Biochemist: The surface we want to cover on LSm5, the U6 snRNA-associated Sm-like protein, is mostly greasy. It combines a short helix near the start of the chain, the loop leading into it, and strands from the middle and end of the fold. The binder is a small helical protein that lays its first, second and last helices there.
Target, LSm5: MSGPVTTDTVLPLELIDQCIGSRIHIIMKDDRELVGTLRGFDDYVNMVLVDVTEYETSSDGRRVTKLDQIILNGNNITMMVPGGEIPDA
Starting binder: PSAEEFWAEYGGPNLSEEELRAGMKALRKVAKYYYGDDDEEIMSLLKRFDSASLEEKREVLKELLLAAESKSGPEVLNTFAINAIIAIKAYRNQ

A model of the two together, with the target as the first chain:
């Protein structure tokens, strides 16, 4: 049973929960982009991503940085695209 | 789920004006990502939101989800839904 009697958040959590283990493309408020595997999240939408590639755009092109793990606060996310494509992957 | 099912289970008819504003702020960005500034239906919905009454704001957000589903299918709808939820939960947590 994925959705008992709903109070306010059951369906949204199920949609995000289904993304655990999947590649997620995240656009941050400062225009950095991240692609990583969603490992988990909490009710405040703090997210743990692993195997992360960070993209930062500059005048000379896009900088790519690899990170093992990052913790994101949902307040800093501009957009989340489940299953998003990775330009260099 | 369908746009109708999402709207009902999400509690869409009961969202406050501030929650609708938070969700729509996120959805403007998602809409621009998928449709740019070239879709007249989408642009009209986005413009209506700013001056709409509370009940009309609810209708506009619902119509935007329905439009996303109709134009681009369930995966794009899910992206719309997820981002609206994240924005509303972030607003509620402040």
């Amino acid at each position: 049973m994925s959705g008992p009697v709903t109070t306010d958040t059951v369906l949204p959590l199920e949609l995000i929960d289904q993304c655990i283990g999947s590649r997620i493309h995240i656009i941050m408020k400062d225009d950095r982009e991240l692609v990583g595997t969603l490992r988990g999240f909490d009710d405040y939408v703090n997210m743990v991503l692993v195997d992360v590639t960070e993209y930062e755009t500059s005048s000379d092109g896009r900088r790519v940085t690899k990170l093992d793990q990052i913790i994101l606060n949902g307040n800093n996310i501009t957009m989340m695209v489940p299953g998003g494509e990775i330009p260099d992957a | 789920p369908s746009a109708e099912e999402f709207w009902a289970e999400y509690g869409g008819p009961n969202l406050s004006e501030e929650e609708l504003r938070a969700g729509m702020k996120a959805l403007r960005k998602v809409a621009k990502y998928y449709y740019g500034d070239d879709d007249e239906e989408i642009m009209s919905l986005l413009k209506r939101f700013d001056s709409a009454s509370l009940e009309e704001k609810r209708e506009v957000l619902k119509e935007l989800l329905l439009a996303a589903e109709s134009k681009s299918g369930p995966e794009v709808l899910n992206t719309f839904a997820i981002n609206a939820i994240i924005a509303i939960k972030a607003y509620r947590n402040q």

Structural biologist: On the target, the main features are Leu11, Pro12, Leu13, Leu15 and Ile16 on one side and Val45, Met79, Met80 and Val81 on the other, with Asp43 adding a negative charge. The structures are models, and every effect on binding we discuss is a computed estimate of the interface, not a laboratory result.

Biochemist: Begin with the last helix, where the binder's Ala90 rests against the target's Asn75. Would you expect A90V to destabilise the binder–target complex?

Structural biologist: No, the complex is predicted to be more stable, so Val90 enters the template. Val90 still touches Asn75 and now also reaches the target's Val45 and Gly74. The likely reason is size: valine offers more nonpolar surface than alanine.

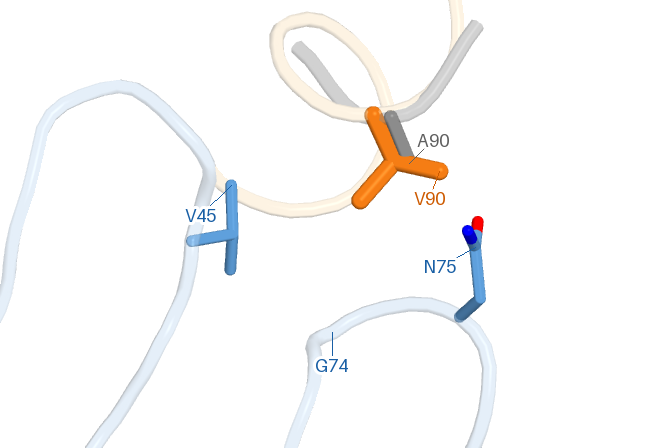
A90V in close-up, with the old side chain in gray, the new one in orange and the target's Val45, Gly74 and Asn75 in blue. In every panel, a dashed line is a polar contact in that particular model; the discussion ignores those that don't recur across predictions.

Biochemist: Earlier in that helix, the binder's Thr79 packs against the target's Val81 and Pro82. Is T79N likely to be harmful to binding?

Structural biologist: Yes, it is predicted to be harmful, and the template keeps Thr79. Asn79 makes only slight contact with Val81 and Pro82. Elsewhere, the binder's Tyr10 gains the target's Leu15 while its Glu9 loses Pro12. Asparagine is more polar than threonine, which probably suits that nonpolar pair less well.

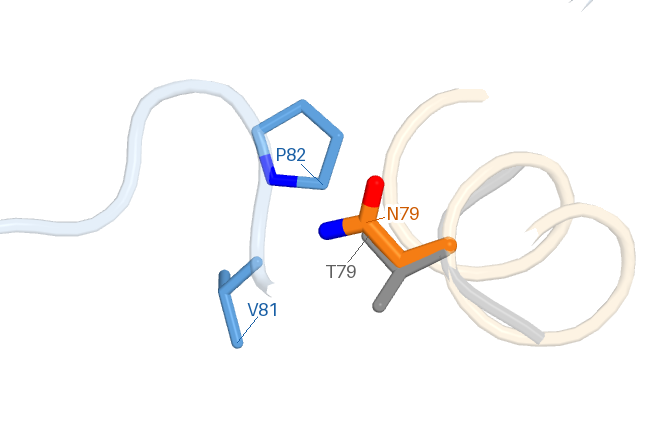
T79N in close-up beside the target's Val81 and Pro82.

Biochemist: Next are three changes in the last helix: N78K, I82N and N93M. In the template, Asn78 grazes the target's Leu15 and Pro82, Ile82 packs on Leu15 and Met80, and Asn93 hydrogen-bonds to the backbone of Asp43 and rests on Tyr44. Before I put this variant on the order sheet, tell me: does it hurt binding to the target?

Structural biologist: Yes, predicted binding suffers badly, and the template stands. The model doesn't settle on a reliable placement, so there are no new contacts to interpret. Putting polar asparagine where Ile82 meets greasy residues is a plausible contributor, but the three changes can't be separated.

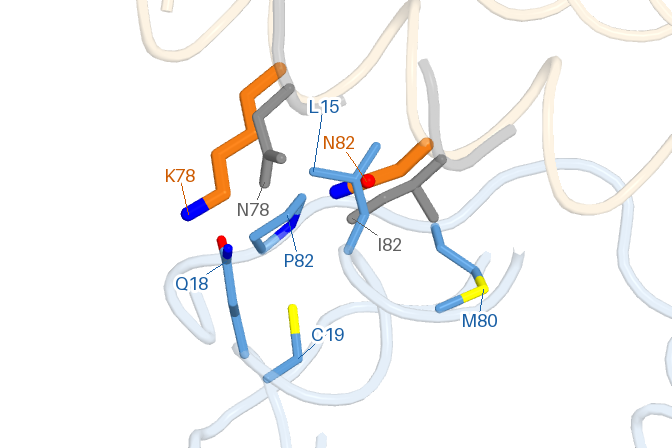
N78K and I82N in close-up, with the target's Leu15, Gln18, Cys19, Met80 and Pro82.

Biochemist: Now F6W, K29Q and I85Y together. Phe6, in the first helix, packs on the target's Leu15; Lys29, in the second, on Thr78; Ile85, in the last, on Pro12 and Leu15. Would you expect the set to destabilise the complex?

Structural biologist: Yes, the complex is predicted to be less stable, so none of the three is kept. Trp6 holds on to Leu15, but Gln29 makes only light contact with Thr78. Tyr85 keeps Pro12 and exchanges Leu15 for Leu13, and the binder's Ile86 loses Met80. The bulkier rings may fit less well, though the model doesn't show which change costs most.

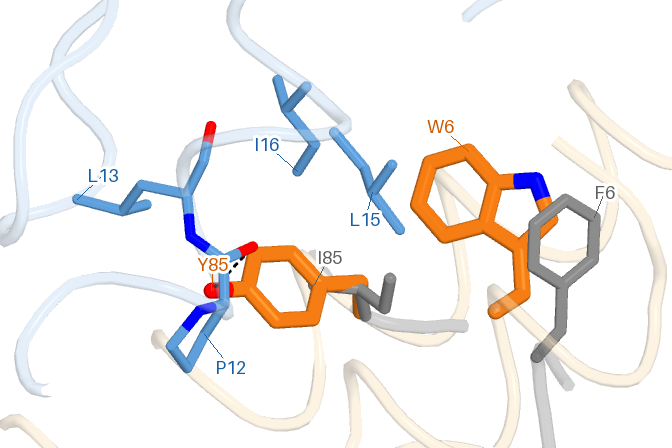
F6W and I85Y in close-up, with the target's Pro12, Leu13, Leu15 and Ile16.

Biochemist: Another trio: E5Y, Y33F and I85K. Glu5 has no lasting contact with the target, Tyr33 packs on Met79 and Val81, and Ile85 on Pro12 and Leu15. Is this likely to be harmful?

Structural biologist: Yes, it is predicted to be harmful, and the template is unchanged. Tyr5 only brushes the target's Leu13, Phe33 keeps Met79 but not Val81, and Lys85 has just faint contact with Glu14 and Leu15. Glu9 also loses Pro12. A charged lysine is probably a poor replacement for isoleucine on a greasy patch, but its share of the loss is unknown.

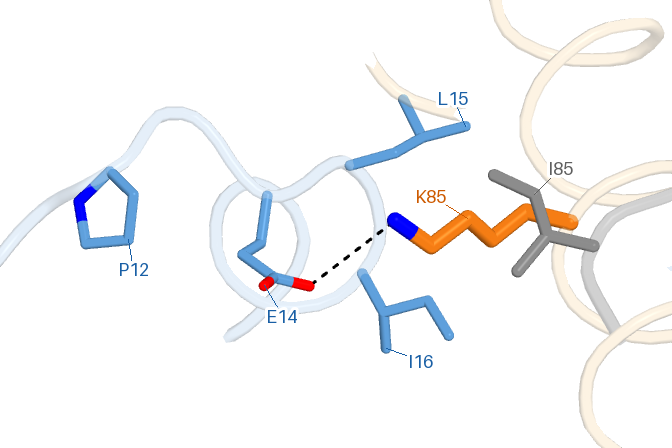
I85K in close-up, with the target's Pro12, Glu14, Leu15 and Ile16.

Biochemist: Consider V30Q, Y33I and Q94F. In the second helix, Val30 packs on the target's Met79, and Tyr33 on Met79 and Val81. Gln94, at the end of the chain, lightly touches Asn75. Does this variant hurt binding if I order it?

Structural biologist: Yes, a large loss is predicted, and all three template residues stay. The binder has no dependable position in this model, so the replacements' contacts can't be described. Polar glutamine in place of Val30 may suit Met79 poorly, but that is only one possible factor among three.

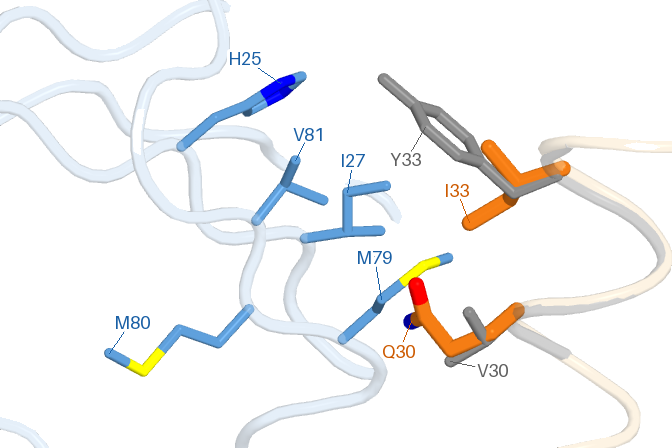
V30Q and Y33I in close-up, with the target's His25, Ile27, Met79, Met80 and Val81.

Biochemist: Asn78 again, this time alone: N78M. The asparagine just grazes the target's Leu15 and Pro82. Would you expect the change to destabilise the complex?

Structural biologist: No, predicted stability stays about the same, and the template keeps Asn78. Met78 packs on the target's Gln18 and Pro82, while Glu9 lets go of Pro12. The longer, greasier side chain finds more to touch, and the contact lost elsewhere may offset that.

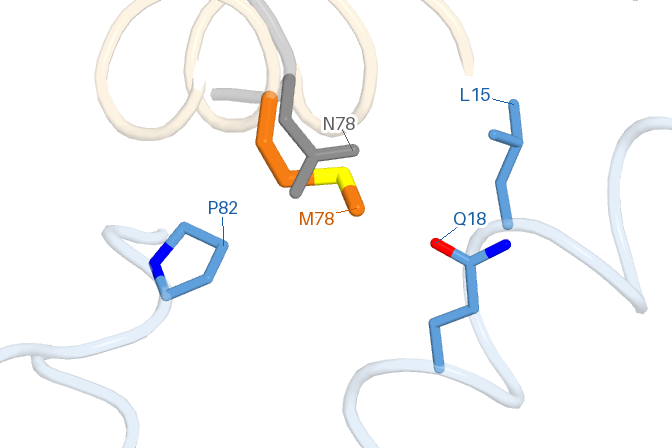
N78M in close-up, with the target's Leu15, Gln18 and Pro82.

Biochemist: Then E5A, E9L and N83D. Glu5 makes no steady contact, and Glu9 packs on the target's Pro12. Asn83, in the last helix, packs on Met79 and hydrogen-bonds to the backbone of Met80. Is the combination likely to be harmful?

Structural biologist: Yes, very harmful by prediction, so the template carries on as before. Yet the contacts look fuller: Leu9 packs on Leu11 and Leu15, Asp83 keeps the hydrogen bond and touches both methionines, and the binder's Tyr33 and Tyr34 reach the target's Pro87. Those contacts don't explain the loss, and I can't assign it to any one change.

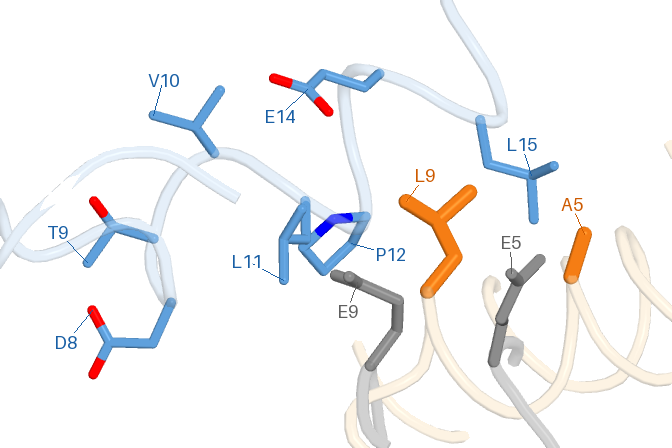
E5A and E9L in close-up, with the target's Asp8, Thr9, Val10, Leu11, Pro12, Glu14 and Leu15.

Biochemist: What about E9N, R92K and N93R? Glu9 packs on the target's Pro12, Arg92 has no lasting contact in the template, and Asn93 bonds to Asp43's backbone and packs on Tyr44. Before it goes on the order sheet, does this set hurt binding?

Structural biologist: Yes, binding is predicted to be weaker, and the template remains. Asn9 barely meets Pro12, and Lys92 comes faintly near Asp8. Arg93 keeps the hydrogen bond and packs on Asp43, but gives up Tyr44. Losing that contact may matter, although the changes came together.

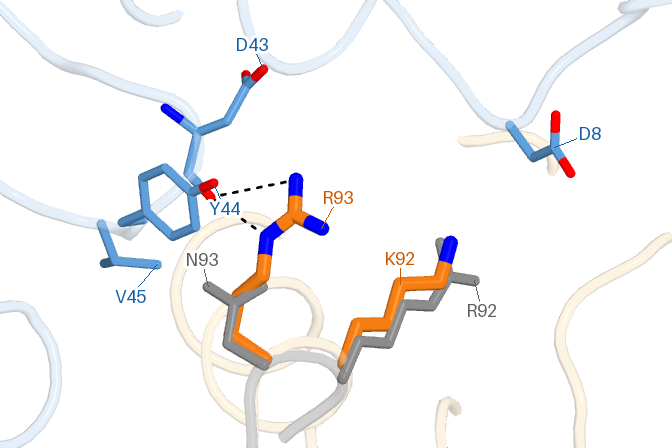
R92K and N93R in close-up, with the target's Asp8, Asp43, Tyr44 and Val45.

Biochemist: Next, F6Y, K29E and Y33D. The template has Phe6 on the target's Leu15, Lys29 on Thr78, and Tyr33 on Met79 and Val81. Would you expect these to destabilise the complex?

Structural biologist: Yes, strongly so by prediction, and nothing is carried forward. The model gives no trustworthy pose from which to read contacts. Exchanging Tyr33's broad ring for a small, charged aspartate beside greasy residues is a reasonable suspect, but not an isolated one.

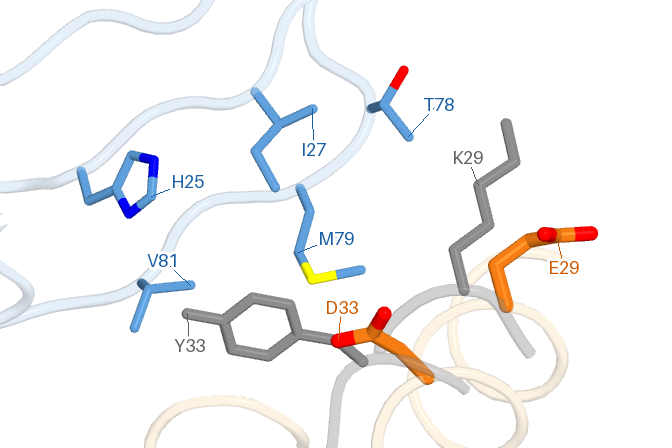
K29E and Y33D in close-up, with the target's His25, Ile27, Thr78, Met79 and Val81.

Biochemist: Tyr33 again, still packed on Met79 and Val81, now as Y33K with N14L and E19D. Asn14, in the loop after the first helix, and Glu19, in the second helix, have no steady contact with the target. Is this likely to be harmful?

Structural biologist: No, it is predicted to be beneficial, and all three changes join Val90 in the template. Lys33 keeps Met79 but loses Val81, Leu14 lightly touches Thr7 and Thr9, and Asp19 stays clear of the target. Elsewhere, Ile82 gains Ile16, Lys89 forms a salt bridge with Asp43, and Glu9 loses Pro12. That pairing of opposite charges may help, but the benefit belongs to the set.

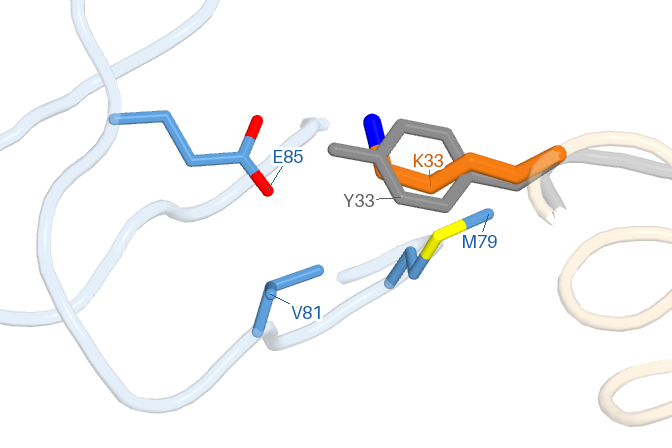
Y33K in close-up, with the target's Met79, Val81 and Glu85.

Biochemist: From that new template, take G11R, R58K and I88L. Gly11, in a loop, and Arg58, in the fourth helix, don't contact the target steadily; Ile88, in the last helix, packs on Leu11. Does this variant hurt binding?

Structural biologist: Yes, predicted binding drops sharply, so the template keeps its residues. No reliable pose emerges, and the contacts can't account for the result. Leucine is as greasy as isoleucine, so polarity at position 88 isn't the answer.

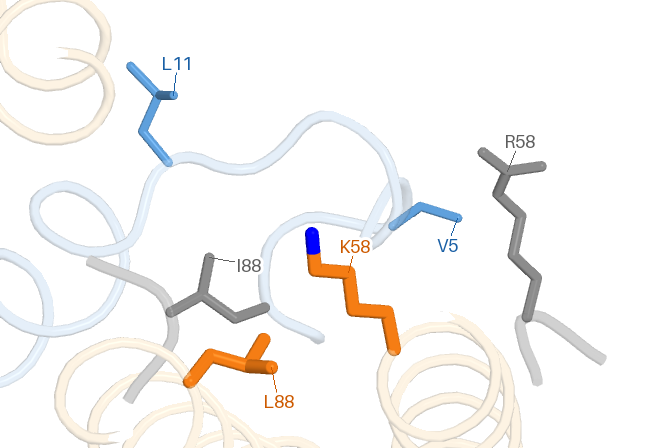
R58K and I88L in close-up, with the target's Val5 and Leu11.

Biochemist: Now R58K, I82A and Q94W. Arg58 is away from the target, Ile82 packs on Leu15, Ile16, Met80 and Pro82, and Gln94 hydrogen-bonds to Asn75. Would you expect the complex to be destabilised?

Structural biologist: Yes, a large loss of stability is predicted, and the template holds. Again the modelled placement is too uncertain for contacts to be read. Alanine is much smaller than isoleucine and would fill less of that greasy site, which may contribute, but Trp94 and Lys58 came with it.

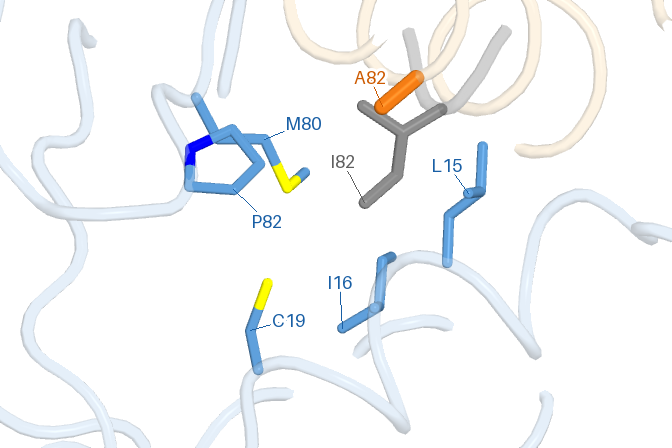
I82A in close-up, with the target's Leu15, Ile16, Cys19, Met80 and Pro82.

Biochemist: Position 88 by itself, then: I88S, with the isoleucine packed on the target's Leu11. Is it likely to be harmful?

Structural biologist: Yes, very harmful by prediction, and Ile88 stays in the template. Ser88 has no steady contact with the target. Ile85 picks up Pro12, but Lys89 loses its packing and salt bridge with Asp43, and Asn93 loses its hydrogen bond there. Serine is small and polar, so it probably can't replace isoleucine against Leu11.

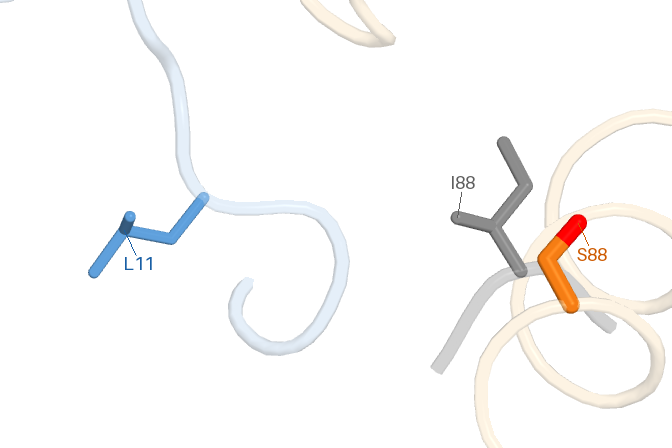
I88S in close-up, with the target's Leu11.

Biochemist: Lys29 alone next, as K29D. In the current template it only skims the target's Thr78 and Met79. Before I order it, does the change hurt binding?

Structural biologist: No, it's essentially neutral by prediction, and Lys29 is retained. Asp29 packs on Thr78. Reversing the charge makes little predicted difference, perhaps because the lysine had so little contact to lose.

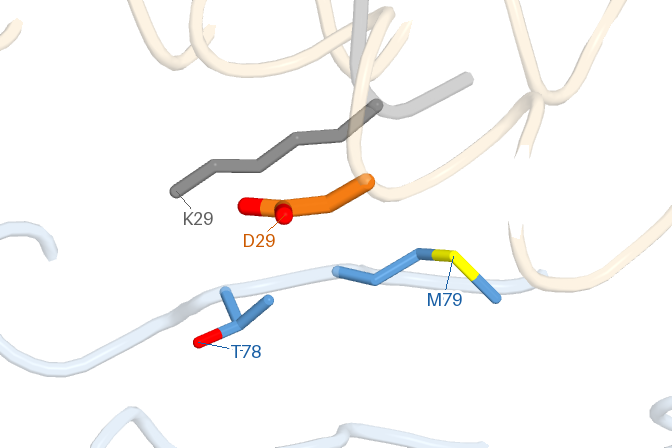
K29D in close-up, with the target's Thr78 and Met79.

Biochemist: And L14P, in the loop after the first helix, where Leu14 lightly touches the target's Thr7 and Thr9? Would you expect it to destabilise the complex?

Structural biologist: Yes, markedly so by prediction, and Leu14 stays. Pro14 has no steady contact, and the whole binder shifts: Tyr10 loses Pro12, Ile82 loses Leu15, and Ile86 loses Ile16. Leu14's own contact was slight, so the wider shift probably matters more, though the contacts don't show what causes it.

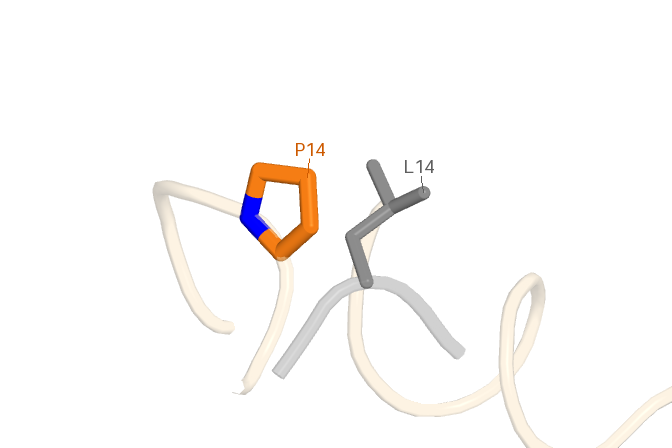
L14P in close-up, with no target residue near enough to be drawn.

Biochemist: So which design stands at the end?

Structural biologist: The template with N14L, E19D, Y33K and A90V, which is predicted to bind far better than the starting design.
Final binder: PSAEEFWAEYGGPLLSEEDLRAGMKALRKVAKKYYGDDDEEIMSLLKRFDSASLEEKREVLKELLLAAESKSGPEVLNTFAINAIIAIKVYRNQ

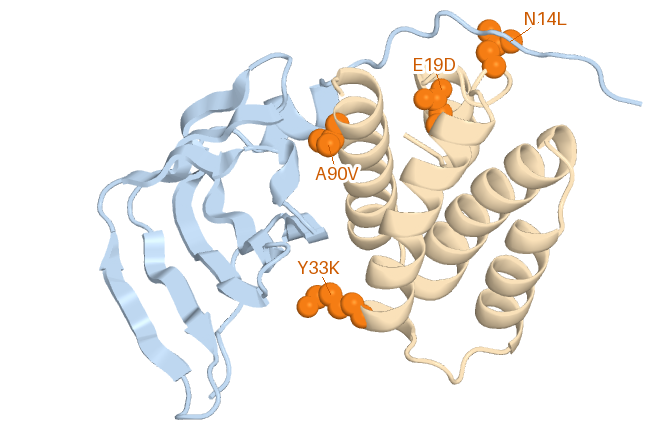
The whole final complex, with the target in pale blue, the binder in pale orange and the side chains that differ from the start as orange spheres.

Biochemist: What does this target want from a binder?

Structural biologist: The predictions favor a last helix with a greasy face. Ile82, Ile85, Ile86 and Ile88 meet the target's Leu11, Leu15, Ile16 and Met80. Serine at 88 is the clearest warning, since it was tried alone; leucine there also sat in a failing set, so greasiness may not be enough. Polar or smaller replacements at 82, and tyrosine or lysine at 85, appeared only in losing combinations. Val90 is the best-supported gain, and Thr79 is favored over asparagine.

Biochemist: And the polar positions?

Structural biologist: Keep Lys89 near the target's Asp43, Asn83 and Asn93 bonded to the target's backbone, and Gln94 by Asn75. Replacements at 83, 93 and 94 fared badly, but always in company. On the first two helices, Phe6, Tyr10 and Val30 supply nonpolar contact with Leu15, Pro12 and Met79. Lys33 is favored only as part of its winning set. Positions 29 and 78 look tolerant, given the neutral single changes K29D and N78M. In the loop, avoid proline at 14.